The target is a bacterial protein containing a RiboL-PSP-HEPN domain, and the sequence used here may cover only part of it.

Target sequence: MARSDIAPILDRIDALAQEINSFVPLDARSIQFRADLAGLLVVSIVATYESCVKETLMGFAGRHHAQFHLFTQNHFRKLNSRISVSDLYKYARTFDNTTHTKFGVLMNKRKKKLQNYVGKDFTAAYEQLLNWRHDFAHAGVRHTTVEEALKTHRLAKWVLLTFDDAFC

The site is a largely helical surface, with hydrophobic side chains bordered by charged residues and loops. A 75-residue minibinder lays two helices against it.

Starting binder: MDDDEDDEKERRRERRRIKFLIRRVLRRFKKFKKDDDGSGSSGSTERVIKLFSIILEMLDDVTDDVKEDIIKLFK

Co-folded model of the target and the binder:
């Protein structure tokens, strides 16, 4: 699977946020509606991230052997949002030590570049989205806005793009 | 402690909360649609269909449970 195969999946998140923003304007009467939509956006983002992880693993398995593809499909049928950065390293190691090492090298290289350029940490953004999803799904607590969730997603997606690149 | 049983309870609780959120969003949208229909554009309905189509593709583990609620909104 090439890196570009998950990019269109991730782009749907931008489309969703654009629909929310164009449909429900920022005003006092819409505050509760937009808060609920922000929660729904975070849940949708993390579900999409889970799909991207599966696509990366399935694509790698399929390039190597059809029976390996089937095993991978069955083994990773349900990730249940266990897609933390630590989980991704574990999945990479399960498939290949070289892939695990490449993921680490690419992650460090890209984290350094982003920190130097804009002073931000895309792995922290990724974990923040997972934390917001957990808090909402577990306790019904909303901690973000549509705008903040989208900005956070635009950083966080680089975890998944880097993960996918490590498998190429 | 059995991690599989705890995980299953957690998933059921999470799924229930996600379904509740979806239903609440649909209820708030119904009020929003009612107000907009007076000034009146099928564009509002189309945008909600598009929005929920995107969401349902992303959340396929809860789609069947809430699908009928979404269909009823557009009857």
């Amino acid at each position: 699977m090439a890196r570009s195969d998950i990019a269109p999946i991730l782009d749907r998140i931008d489309a969703l946020a654009q629909e929310i923003n164009s449909f429900v304007p920022l005003d006092a009467r819409s505050i509760q509606f937009r808060a609920d939509l922000a929660g729904l956006l975070v849940v949708s983002i993390v579900a999409t991230y889970e799909s991207c992880v599966k696509e990366t693993l399935m694509g790698f398995a399929g390039r190597h052997h059809a029976q390996f593809h089937l095993f991978t499909q069955n083994h990773f049928r349900k990730l249940n949002s266990r897609i933390s950065v630590s989980d991704l390293y574990k999945y990479a190691r399960t498939f290949d030590n070289t892939t695990h090492t490449k993921f680490g090298v690419l992650m460090n290289k890209r984290k350094k570049k982003l920190q130097n350029y804009v002073g931000k940490d895309f792995t922290a953004a990724y974990e923040q989205l997972l934390n917001w999803r957990h808090d909402f799904a577990h306790a019904g607590v909303r901690h973000t806005t549509v705008e903040e969730a989208l900005k956070t997603h635009r950083l966080a997606k680089w975890v998944l793009l880097t993960f996918d690149d490590a498998f190429c | 402690m059995d991690d599989d049983e705890d995980d299953e309870k957690e998933r059921r609780r999470e799924r229930r909360r996600i379904k509740f959120l979806i239903r609440r969003v649909l209820r708030r949208f119904k009020k929003f649609k009612k107000d907009d229909d007076g000034s009146g554009s099928s564009g509002s309905t189309e945008r909600v269909i598009k929005l929920f189509s995107i969401i349902l593709e992303m959340l396929d583990d809860v789609t069947d449970d809430v699908k009928e609620d979404i269909i009823k909104l557009f009857k």

All structures and binding outcomes here are computed predictions, and none comes from an experiment. Substitutions are always in the binder, and each trial is compared with the current lead, initially the starting design.

## Trial 1

Q: Glu10 grazes target His134 and His138, and Ile18 rests on target Val43. What does Glu10→Ala/Ile18→Met do?

A: The variant scores below the starting design. It cannot be placed confidently on the target, so contacts offer no explanation.

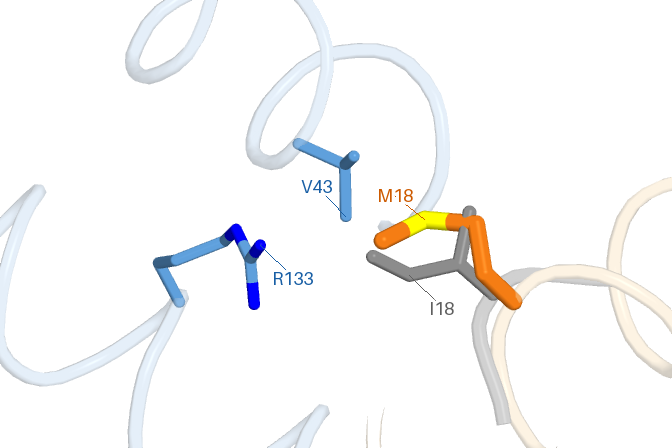
Ile18→Met near target Val43 and Arg133, with the old side chain gray, the new one orange and target residues blue. The close-ups each come from a single predicted structure, whose polar contacts are dashed; the text follows the consensus of the predictions, so the two can differ.

## Trial 2

Q: Glu14 forms a salt bridge with target Arg133 and touches Ala137, while Met58 lies against target Arg12, Ile13, Leu16 and Ser44. How does Glu14→Gln/Met58→Tyr fare?

A: It is predicted to bind far worse, and no reliable binding geometry emerges. Losing the charge pair or crowding position 58 with a rigid ring could be responsible.

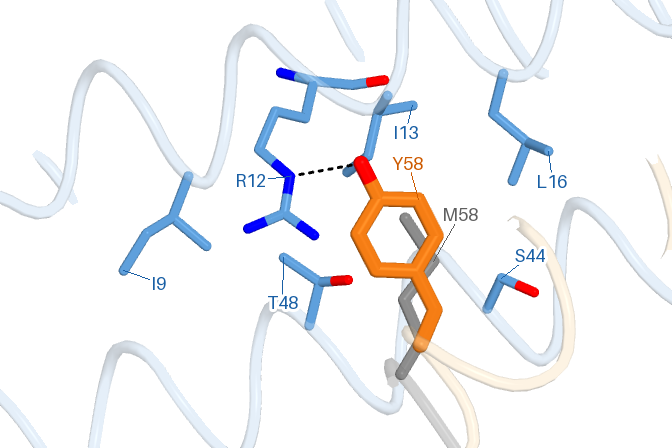
Met58→Tyr among target Arg12, Ile13, Leu16 and Ser44.

## Trial 3

Q: Asp7 pairs with target Arg82, and Val25 meets target Phe33, Asp36 and Leu40. What follows from Asp7→Glu/Val25→Ala?

A: This design scores above the start and becomes the current lead. Glu7 keeps the salt bridge, Ala25 retains target Phe33 and Asp36, and binder Glu10 and Glu14 gain contact with target His138. A longer acid or a smaller interface residue may let the first helix settle differently.

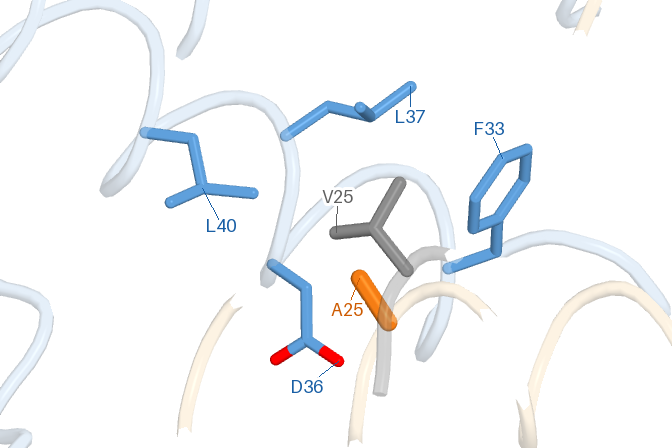
Val25→Ala facing target Phe33, Asp36, Leu37 and Leu40.

## Trial 4

Q: Lys50 forms a salt bridge with target Glu19, while Glu57 only brushes target Arg12. Does Lys50→Asn/Glu57→Asp matter?

A: Predicted binding is about the same, and the current lead stays. Both shorter side chains hardly reach their partners, suggesting that the Lys50 bridge contributes little.

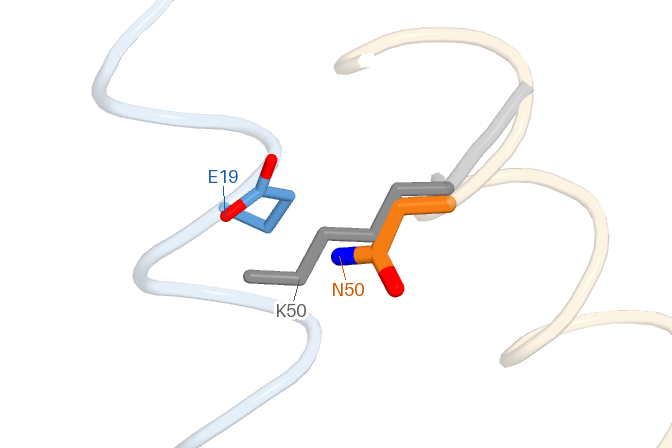
Lys50→Asn beside target Glu19.

## Trial 5

Q: Ala25 touches target Phe33 and Asp36, and Phe29 lies against target Phe23 and Phe33. What comes of Ala25→Met/Phe29→Tyr?

A: The pair underperforms in silico and is dropped. Met25 additionally reaches target Leu37 and Leu40, but Tyr29 has no stable contact and binder Glu14 loses target His138. Extra bulk may displace the helix, or the hydroxyl may suit the aromatic patch poorly.

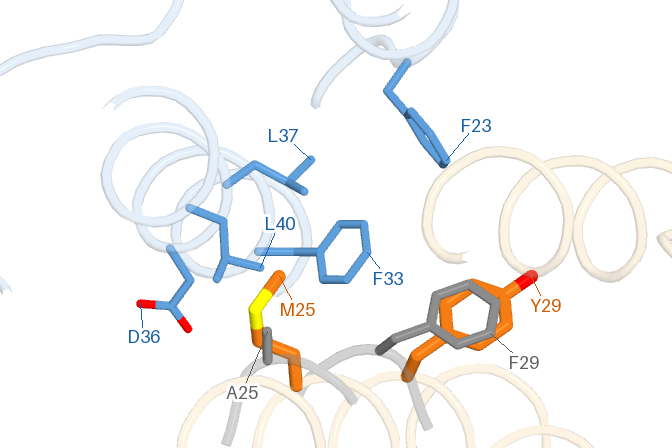
Ala25→Met/Phe29→Tyr with target Phe23, Phe33, Asp36, Leu37 and Leu40.

## Trial 6

Q: Phe32 leans on target loop residues Arg29 and Ser30, and Met58 on target Arg12, Leu16 and Ser44. How does Phe32→Leu/Met58→Lys compare?

A: It scores roughly level with the current lead and is not kept. Leu32 preserves the loop contacts, so a ring seems unnecessary there. Lys58 keeps target Ser44 but loses Leu16 and sits near the like-charged Arg12.

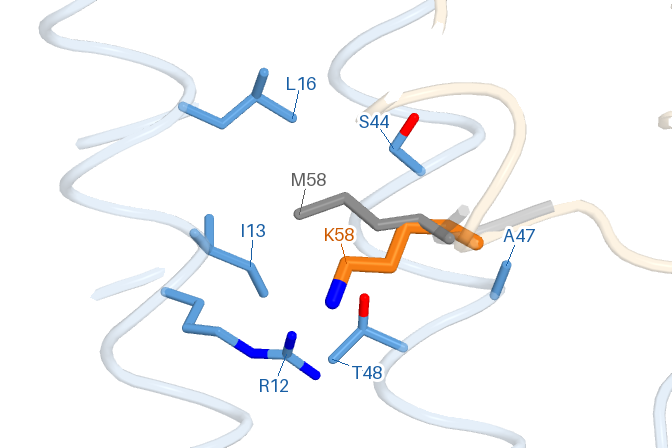
Met58→Lys near target Arg12, Leu16 and Ser44.

## Trial 7

Q: Glu7 pairs with target Arg82. Arg47 pairs with target Glu19, hydrogen-bonds to Ser22 and touches Phe23. What happens with Glu7→Tyr/Arg47→Trp?

A: The prediction hardly moves, so the current lead stands. Tyr7 contacts target Lys78, Asn80 and Arg82, bonding to the Asn80 backbone, while Trp47 covers target Phe23, Val24 and Phe33. Aromatic packing may offset the lost salt bridges.

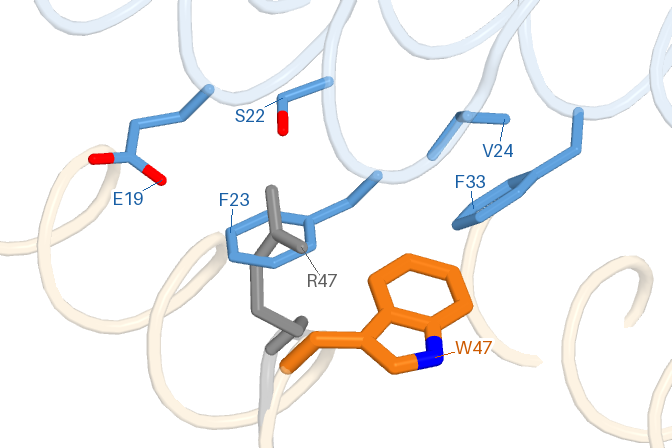
Arg47→Trp beside target Glu19, Ser22, Phe23, Val24 and Phe33.

## Trial 8

Q: Leu21 sits against target Phe136, and Ser44 against target Phe23. What is the effect of Leu21→Glu/Ser44→Lys?

A: The result is a better predicted binder and takes over as the current lead. Both residues keep their aromatic neighbors, and binder Arg11 gains a hydrogen bond to target Ser81. Yet Glu21 lies near the like-charged target Asp36, which loses its bridge to binder Arg24. The contacts do not readily explain the gain.

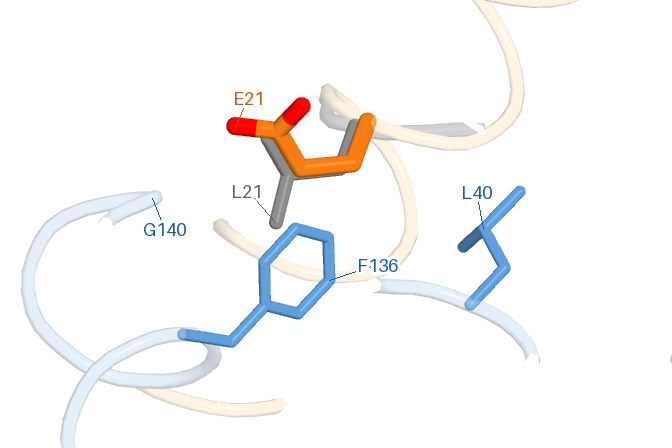
Leu21→Glu near target Leu40, Phe136 and Gly140.

## Trial 9

Q: Glu8 pairs with target Lys78, while Arg47 meets target Phe23 and the Ser22 backbone. Where does Glu8→Leu/Arg47→Phe land?

A: It scores below the current lead and is set aside. Leu8 finds no lasting partner. Phe47 contacts target Glu19, Ile20 and Phe23, but binder Val48, Leu51 and Ile55 lose some packing. That disturbance or the removal of Glu8's charge may be the cost.

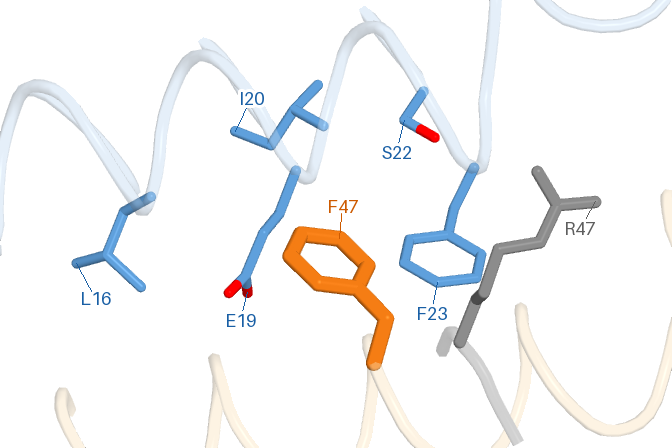
Arg47→Phe with target Glu19, Ile20, Ser22 and Phe23.

## Trial 10

Q: Glu21 touches target Phe136 close to Asp36, and Phe29 spans target Phe23 and Phe33. How does Glu21→Gln/Phe29→Trp perform?

A: It is a poorer predicted binder and is discarded. Gln21 keeps target Phe136 without the charge repulsion, but Trp29 holds only target Phe33. As with tyrosine, a larger ring may fit less well here, though neither substitution is tested alone.

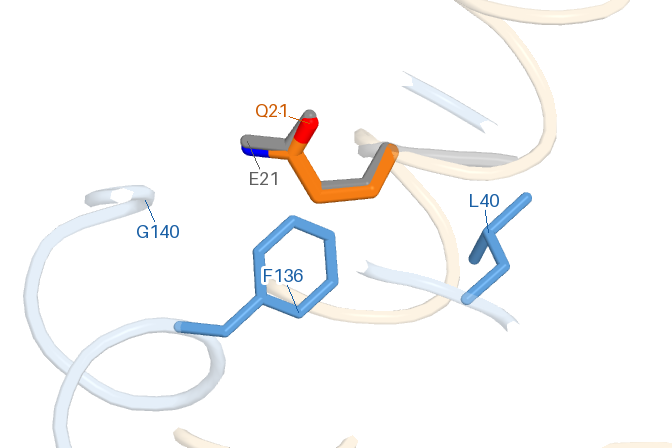
Glu21→Gln near target Leu40, Phe136 and Gly140.

## Trial 11

Q: Arg17 touches target Ala137, and Leu51 nestles among target Glu19, Ile20 and Leu37. What does Arg17→Gln/Leu51→Arg bring?

A: The variant scores far below the current lead, which stays. Gln17 keeps its contact. Arg51 leaves target Ile20 and Leu37 and pairs with Glu19, while binder Lys50 loses that partner. A long, charged side chain is probably hard to accommodate at this hydrophobic spot.

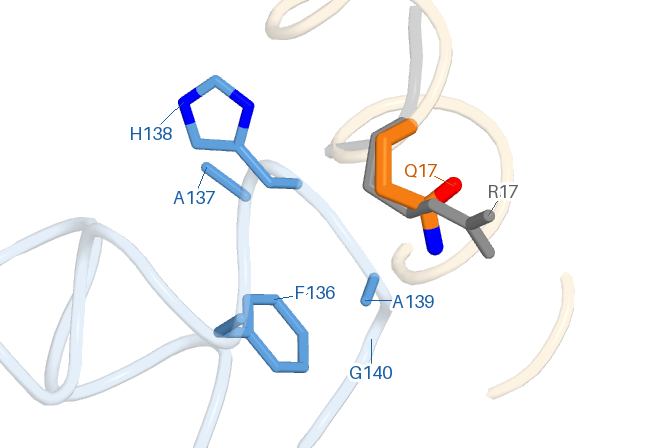
Arg17→Gln alongside target Ala137, His138 and Ala139.

## Trial 12

Q: Phe32 contacts target Arg29, and Ile54 contacts target Leu16 and Glu19. What about Phe32→Met/Ile54→Met?

A: This design outperforms the current lead in silico and replaces it. Met32 meets target Ser30 and Phe33, Met54 adds target Ala15, and binder Arg24 regains its bridge to target Asp36. Flexible, unbranched methionine may follow the surface more closely at either position.

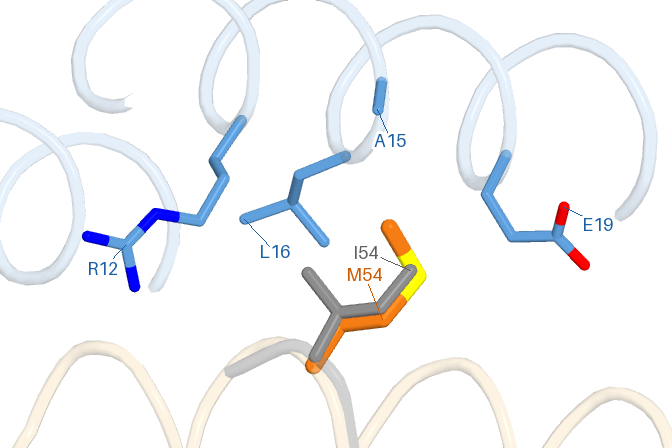
Ile54→Met against target Arg12, Ala15, Leu16 and Glu19.

## Trial 13

Q: Arg28 touches target Gln32 and pairs with Asp36 near Arg142, while Met58 meets target Arg12, Leu16 and Ser44. Does Arg28→His/Met58→Thr shift the prediction?

A: Not appreciably, and the current lead remains. His28 hydrogen-bonds to target Asp36, and Thr58 to target Ser44. These bonds, with less repulsion from target Arg142, may balance the lost salt bridges and packing.

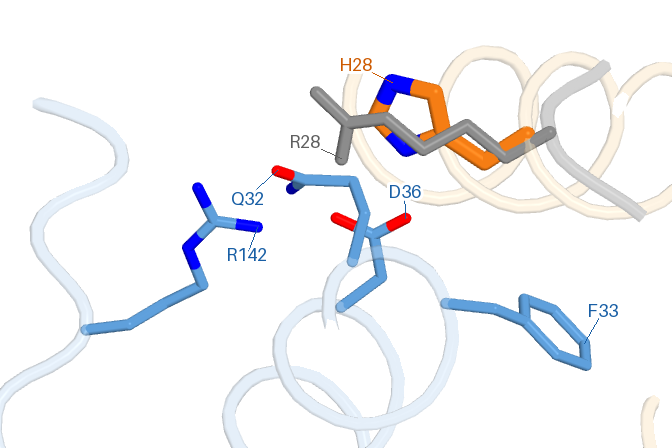
Arg28→His near target Gln32, Phe33, Asp36 and Arg142.

## Trial 14

Q: Met32 rests on target Ser30 and Phe33, whereas Glu46 has no consistent target partner. How does Met32→Leu/Glu46→Ala do?

A: It is predicted to bind about equally well and is not adopted. Leu32 touches target Arg29 and Phe33, and Ala46 stays unengaged. Position 32 appears to accept several hydrophobic shapes.

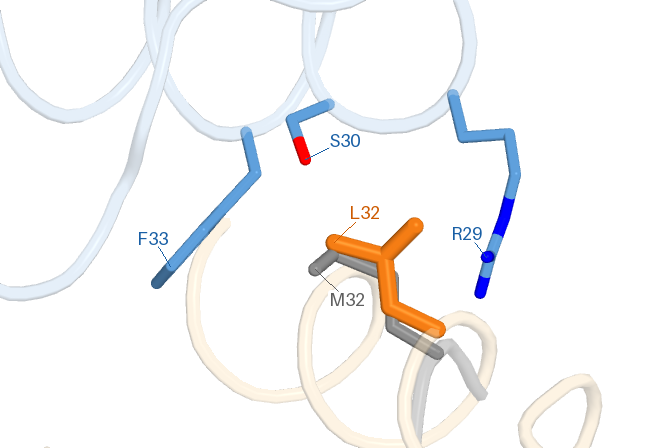
Met32→Leu beside target Arg29, Ser30 and Phe33.

## Trial 15

Q: Arg17 lies along target Ala137 and Ala139, and Leu51 against target Glu19, Ile20 and Leu37. What results from Arg17→Asn/Leu51→Ser?

A: It scores about even with the current lead, which is retained. Asn17 hydrogen-bonds to the backbone of target Ala137 and His138, and Ser51 touches target Phe23. Leucine thus seems dispensable, unless Asn17 compensates. The drop in trial 11 may reflect arginine's bulk and charge more than lost packing.

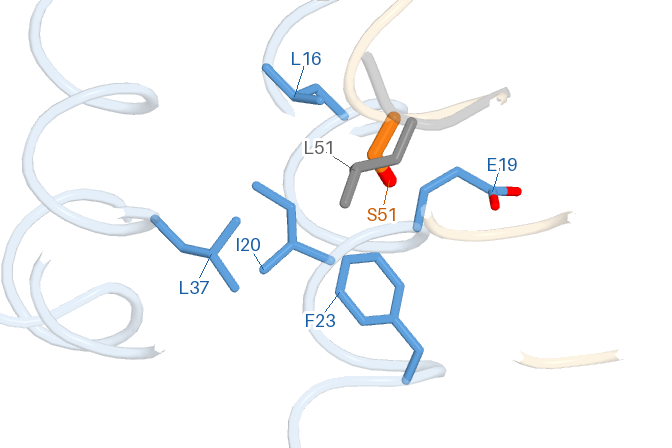
Leu51→Ser among target Glu19, Ile20, Phe23 and Leu37.

## The resulting design

The best design comes from trial 12 and is predicted to bind far better than the start. It carries Asp7→Glu/Leu21→Glu/Val25→Ala/Phe32→Met/Ser44→Lys/Ile54→Met.

Final binder: MDDDEDEEKERRRERRRIKFEIRRALRRFKKMKKDDDGSGSSGKTERVIKLFSMILEMLDDVTDDVKEDIIKLFK

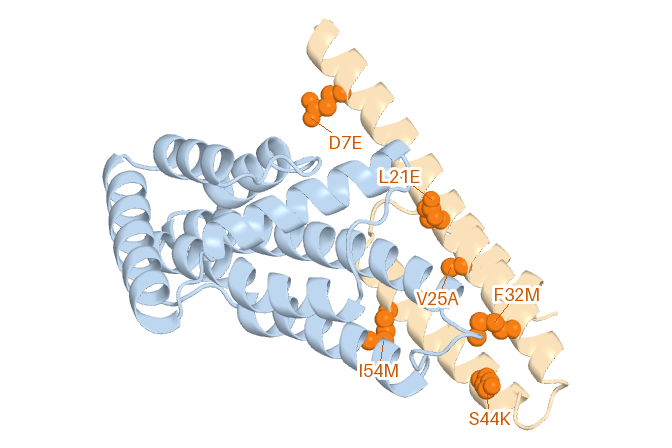
The final complex, with the target pale blue, the binder pale orange and side chains that differ from the start as orange spheres.

The predictions favor a hydrophobic center with polar edges, although paired substitutions leave individual preferences tentative. In the center, binder Phe29 spans target Phe23 and Phe33, with a small alanine nearby at binder position 25. Binder Ile22, Phe52, Met54 and Ile55 together cover target Leu16, Leu37 and Leu40, while binder Ile18 and Leu59 meet target Val43.

At the edges, the favored design sets acids at positions 7 and 14 against target Arg82 and Arg133, and hydrogen-bond donors at 24 and 28 against target Asp36. Binder Glu21 and Lys44 are favored together, for unclear reasons. Position 32 accepts various hydrophobic residues, and 58 tolerates methionine, lysine or threonine.

The predictions argue for keeping the acids at binder positions 8 and 14, and for avoiding added bulk at 25, larger rings at 29, arginine at 51 and tyrosine at 58.